Designing a nanobody against a DUF3892 protein

The target was a DUF3892 domain-containing protein from Desulfosporosinus, or possibly one domain of it: MGDYGIYKVRFNINHSKIREAQVYKIKDNTININESITMNRESIISKIYSHDSFVTLIKDPGGYLQKGAEVYIYQLCLEDYIKTEDNCIRTDYLGKLSEF

The starting binder was a nanobody: QVQLVESGGGLAKPGGSLRLSCVATGTIDGLYWMGWYRQAPGKDRELVAEIDNARIIEYADSVKGRFTISRDDAKNAVYLQMSDLKSEDTAVYYCNIVSGENVELLGPGDFYWGQGTRVTVSS

Modelled complex:
Amino acid sequence: MGDYGIYKVRFNINHSKIREAQVYKIKDNTININESITMNRESIISKIYSHDSFVTLIKDPGGYLQKGAEVYIYQLCLEDYIKTEDNCIRTDYLGKLSEF
Amino acid sequence: QVQLVESGGGLAKPGGSLRLSCVATGTIDGLYWMGWYRQAPGKDRELVAEIDNARIIEYADSVKGRFTISRDDAKNAVYLQMSDLKSEDTAVYYCNIVSGENVELLGPGDFYWGQGTRVTVSS
């Protein structure tokens, strides 16, 4: 099982779903910035179903990185969505992450 | 041990331009992110622009289309070209490097900051 941080995202054209994410593996509450992973949406979902954990990575006002919110799969109308909260909207939602 | 030297700040008129430079000295192992932050009096420090090793760039919404970040890996330097300056851009600008294999997610870790360079935009 792995722990991952999502730092930046790339949406599809209408911003309803994440296409790709810039991801870092978290080990002992640290990341290695040399080892960025570009994960597509399907890989993120598959890893969550395999009991890997995903959190968002955010910057505090001082510019330092910290863990944000945990990412869940929310199934709505037999479709999976990745979200940090249950908002009952048919979109992915990871808060206010930067786009790349 | 990394030291950052900023330059290029100063006084500008609205609509003017400035180019900030930051050169890192010392040894930086591996990949690193470079960026610019700013802090106006009485306000929190905020991101202005960041560029990683793959040249993925993030800008604050307030500077998109006006500021351009670039890096020169041969010189370990990062630049901020500021155009169409506005009074709201008045701040101390800090350059920043994040490097290392073990960047702590709740502490200062491998974060390096310059001393800052003042930018004042006024008529």

The site comprised target strand residues including Y7, K8, Q22, Y24, T30 to N32, L57, K59 and G63 to K67, with loop residues such as I26, N29, I33 and N34. Numbering is sequential along each chain and follows no antibody scheme. All structures and binding outcomes here were computed, not measured. Each variant was made from, and compared with, the best design so far, called the baseline.

1. L105I/F111Y, both in CDR3, ranked better and became the baseline. The starting nanobody could not be placed reliably on the target. Now binder I105 lay against target I26, N29, Q66 and K67 and formed a backbone hydrogen bond with N29. Binder Y111 rested on target Y64 and hydrogen-bonded to the L65 backbone. Either edit, or both, could have helped settle the loop.

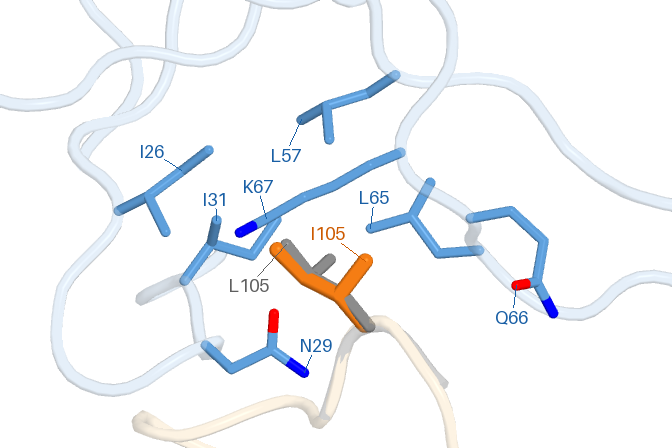
L105I among target I26, N29, Q66 and K67, with the old side chain gray, the new one orange and target residues blue. The close-ups each come from a single predicted structure, whose polar contacts are dashed; the text counts only contacts that most of the models share.

2. N53S/Y111F ranked about the same, so the baseline stood. In CDR2, binder N53 had grazed target I33 and N34, and serine grazed only I33. Lacking the hydroxyl, binder F111 lost the hydrogen bond to target L65 but lay against Y64 and L65. That bond seemed dispensable, although new hydrogen bonds elsewhere may have compensated.

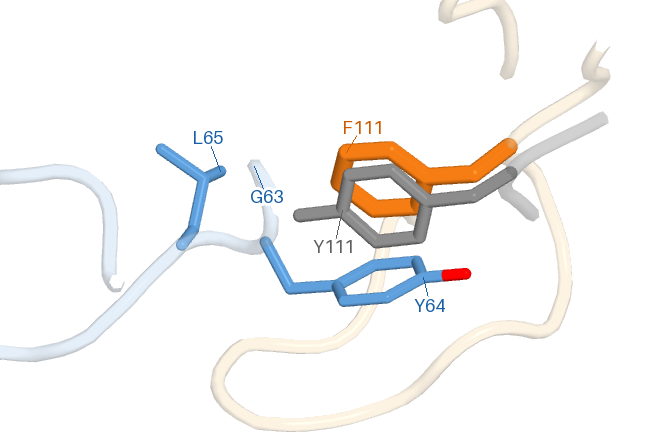
Y111F beside target G63, Y64 and L65.

3. The CDR2 edit E58S ranked better and was kept. Glutamate had touched and hydrogen-bonded to target S98, whereas serine did both with target K8. Binder E50 also gained contact with target Y7. The shorter polar side chain may have let this face sit more snugly, despite some hydrogen bonds lost elsewhere.

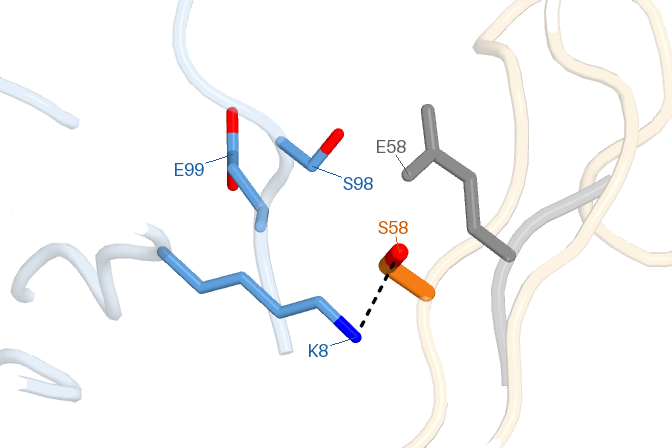
E58S near target K8, S98 and E99.

4. W33I/E104I ranked worse and was dropped. In CDR1, binder W33 had spanned target Y7, Y24, I31, I33, K59 and L65 and hydrogen-bonded to Y24, while isoleucine reached only target I33. In CDR3, binder I104 took over from V103 the backbone bond to target I31. Losing the broad indole ring was a likely cost, but the shifted pairing may also have mattered.

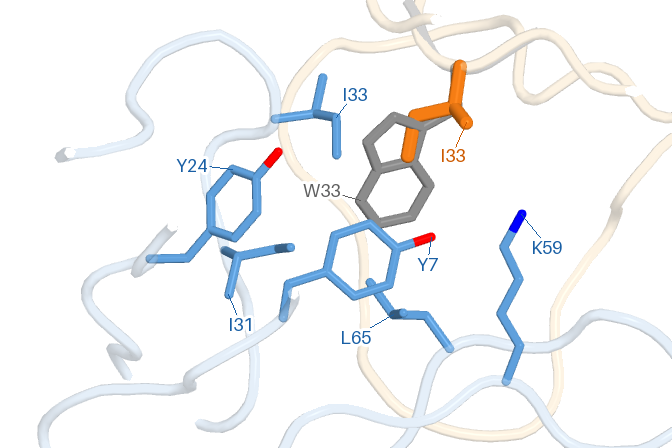
W33I among target Y7, Y24, I31, I33, K59 and L65.

5. With I105N alone, the design ranked far worse. Isoleucine had filled a patch formed by target I26, N29, L57, L65, Q66 and K67, and with asparagine no dependable binding arrangement emerged. A polar amide probably could not repay the cost of shedding water against this largely nonpolar surface.

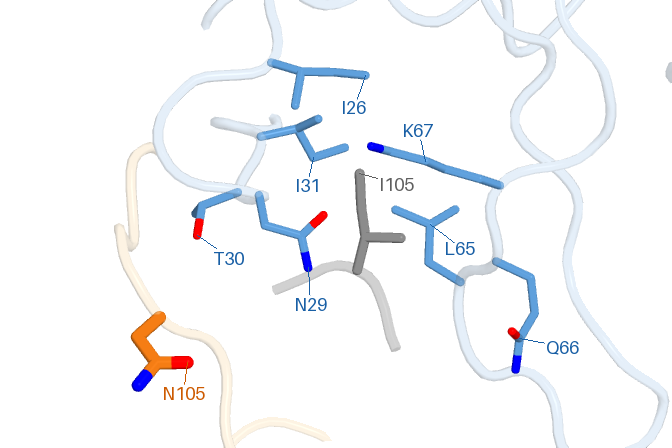
I105N laid onto the baseline's pose, near target I26, N29, L65 and K67.

6. Y32N/E101P ranked better, and both edits were carried forward. In CDR1, binder Y32 had leaned on target I33 and N34, whereas asparagine only brushed I33. In CDR3, proline kept the backbone bond to target I33 but gave up glutamate's contacts with target N32 and N34. These reduced contacts did not explain the gain.

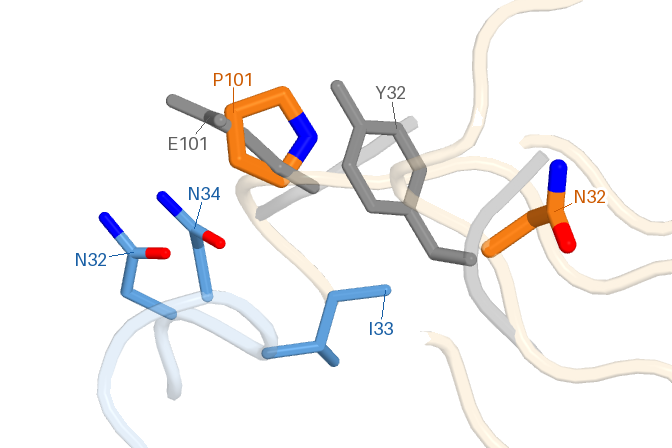
Y32N/E101P beside target N32, I33 and N34.

7. P101G/I105L ranked worse, leaving the baseline in place. Both positions retained their backbone bonds, but binder L105 no longer reached target Q66, and binder W33 lost contact with target K59. Leucine branches farther from the backbone than isoleucine and may have fitted less well, though its effect was not separated from the glycine's.

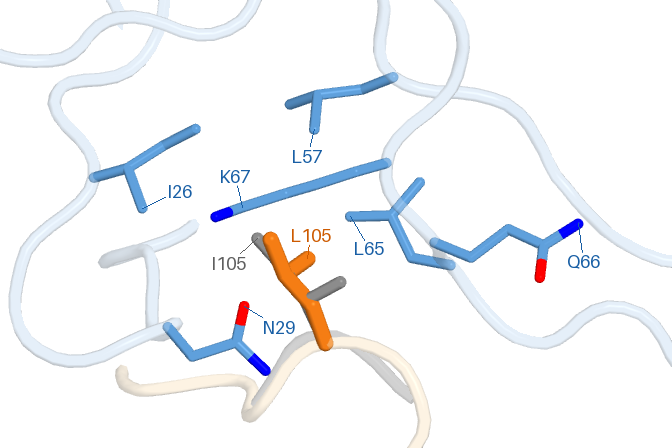
I105L among target I26, N29, L57, L65, Q66 and K67.

8. The pair I56L/I105M ranked worse. In CDR2, leucine met target Q22 and F100 just as isoleucine had. Binder M105 kept the bonds to target N29 but exchanged contact with L57 for T30. Both edits preserved nonpolar character, which suggested that shape mattered at one or both positions.

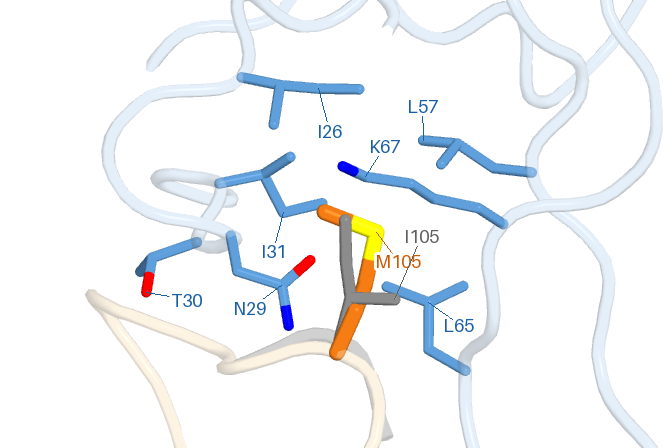
I105M near target I26, N29, T30 and L57.

9. G100K/G107S, both in CDR3, ranked worse. Lysine skimmed target I33 as glycine had, and position 107 made no lasting target contact in either form. Elsewhere some contacts formed and others broke, including the hydrogen bond from binder framework residue Y37 to target K59. Replacing the glycines may have acted indirectly, through the loop's shape.

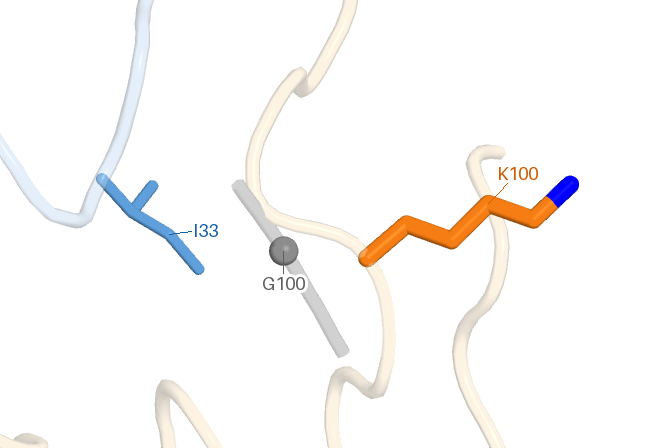
G100K beside target I33.

10. I105G/L106F ranked worse and was set aside. Binder G105 made only glancing contact with target N29 and T30, while F106 moved onto I26, N29 and L57, which isoleucine had covered. The backbone bonds to target N29 and L65 were gone. A neighbouring ring apparently could not replace both the isoleucine's fit and that backbone pairing.

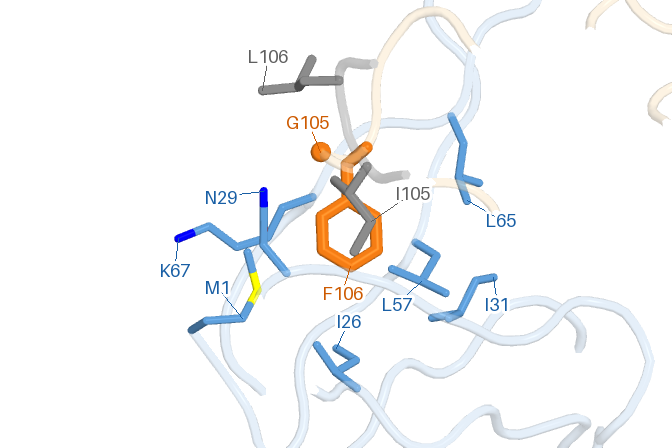
I105G/L106F among target I26, N29, L57 and L65.

11. S99L/P108S ranked better and gave a new baseline. Neither CDR3 position held a persistent contact with the target before or after, so the contacts offered no explanation. An effect on the loop's preferred conformation was possible.

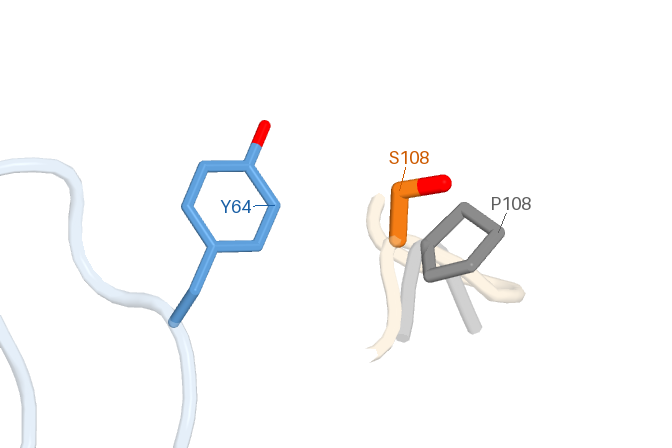
P108S with target Y64.

12. With E104I/I105L, the design ranked far worse. Binder E104 had made only faint contacts, but isoleucine lay against target I31 and I33 and paired with the I31 backbone. Binder L105 touched just target N29 and T30, leaving the nonpolar patch, and the backbone bonds to target N29 and L65 disappeared. As in variant 4, a nonpolar residue at 104 may have drawn CDR3 out of register.

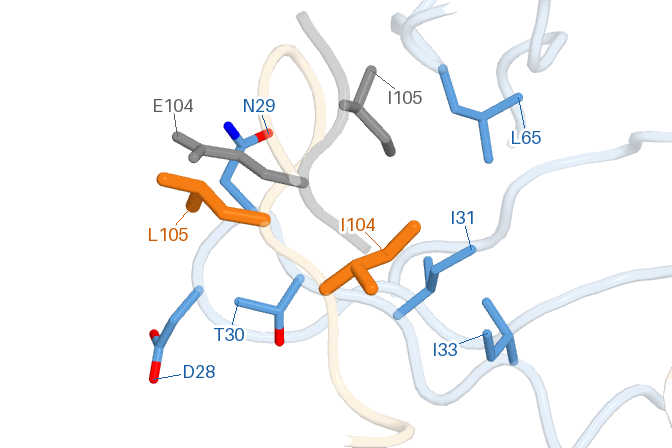
E104I/I105L, with the baseline laid onto the new pose, near target N29, T30, I31 and I33.

13. E50Q/G100F ranked far worse. The variant could not be positioned with any certainty. In the baseline, E50 in CDR2 had formed salt bridges with target K8 and K59 and a hydrogen bond with Y7. Glutamine has a similar size but no charge, so it could not keep the bridges. A bulky ring at binder position 100, where glycine had only grazed target I33, may also have contributed.

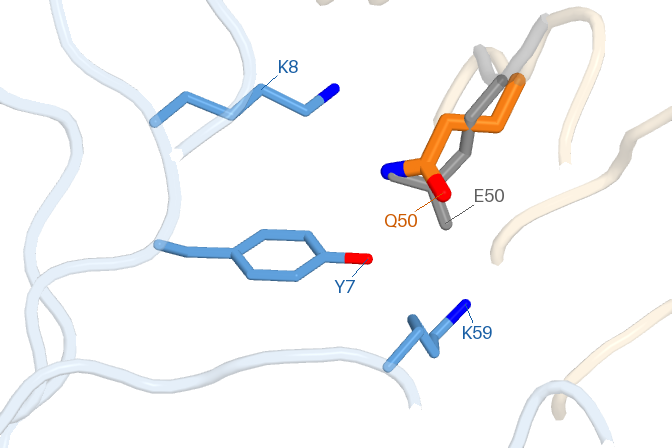
E50Q laid onto the baseline's pose, beside target Y7, K8 and K59.

14. The single CDR3 edit N102D ranked worse. Both side chains rested on target T30, and binder I105 lost its contact with target M1. Because aspartate nearly matches asparagine in shape, the added negative charge was a plausible cause, though the contacts revealed little.

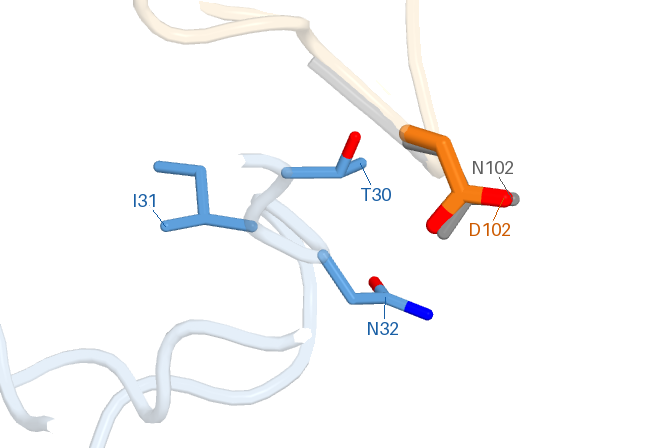
N102D beside target T30, I31 and N32.

15. P101V ranked far worse and was not kept. The backbone bond to target I33 persisted, and binder W33 even gained a hydrogen bond to target Y24, so the contacts did not account for the fall. Valine's branching close to the backbone may have disfavoured the local loop shape.

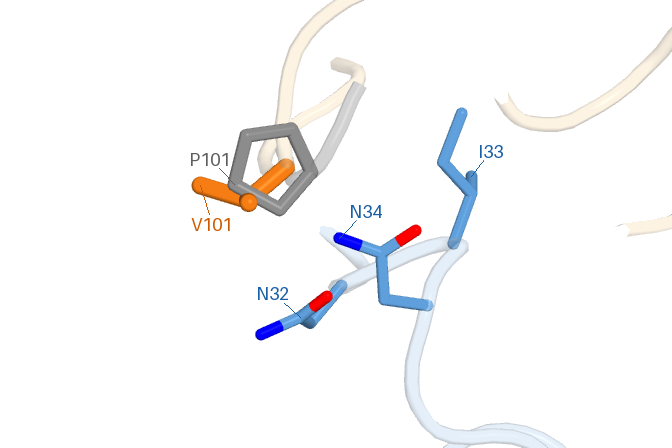
P101V beside target N32, I33 and N34.

16. P101G/L106G ranked better and was adopted. The glycines preserved the backbone bonds to target I33 and L65, although leucine's contact with target Q66 was lost. Binder N32 now lay against target I33 and hydrogen-bonded to its backbone and to target N34. P101G had also appeared in variant 7, which ranked worse, so the partner edit or the changed baseline evidently mattered.

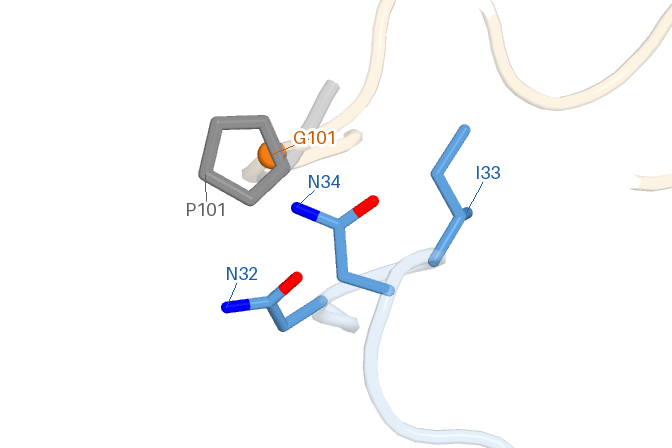
P101G beside target N32, I33 and N34.

Variant 16 was the best design overall. It carried Y32N/E58S/S99L/E101G/L105I/L106G/P108S/F111Y, ranked far better than the start and had a confidently predicted interface.

Its sequence was: QVQLVESGGGLAKPGGSLRLSCVATGTIDGLNWMGWYRQAPGKDRELVAEIDNARIISYADSVKGRFTISRDDAKNAVYLQMSDLKSEDTAVYYCNIVLGGNVEIGGSGDYYWGQGTRVTVSS

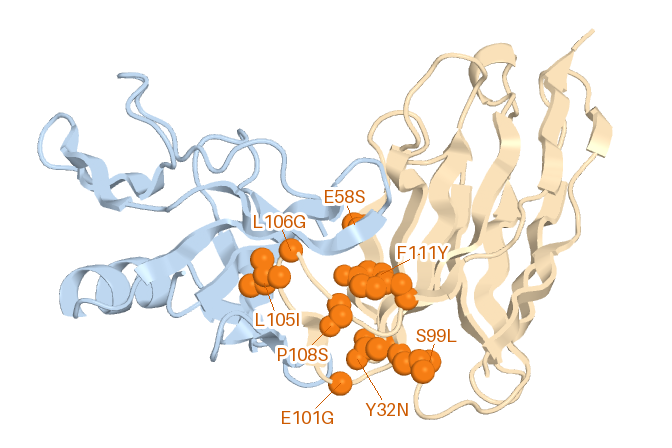
The whole final complex, with the target pale blue, the binder pale orange and side chains that differ from the start as orange spheres.

The predictions favored a binder whose CDR3 paired backbone to backbone with the target, joining binder positions 101, 103, 105 and 106 to target I33, I31, N29 and L65, respectively. Glycine sufficed at 101 and 106, whereas 105 was best served by isoleucine against the patch around target I26 and L57.

Around that loop, the favored design placed the broad ring of binder W33 across target Y7, Y24, I31 and I33, the negative charge of E50 between target K8 and K59, a small polar serine at 58 beside target K8, and an aromatic ring at 111 on target Y64.

Single edits argued against asparagine at binder position 105, valine at 101 and aspartate at 102. Paired edits suggested, less firmly, avoiding other replacements of I105, a smaller residue at 33, a neutral one at 50, bulk at 100, and an isoleucine at 104 that could shift the backbone pairing.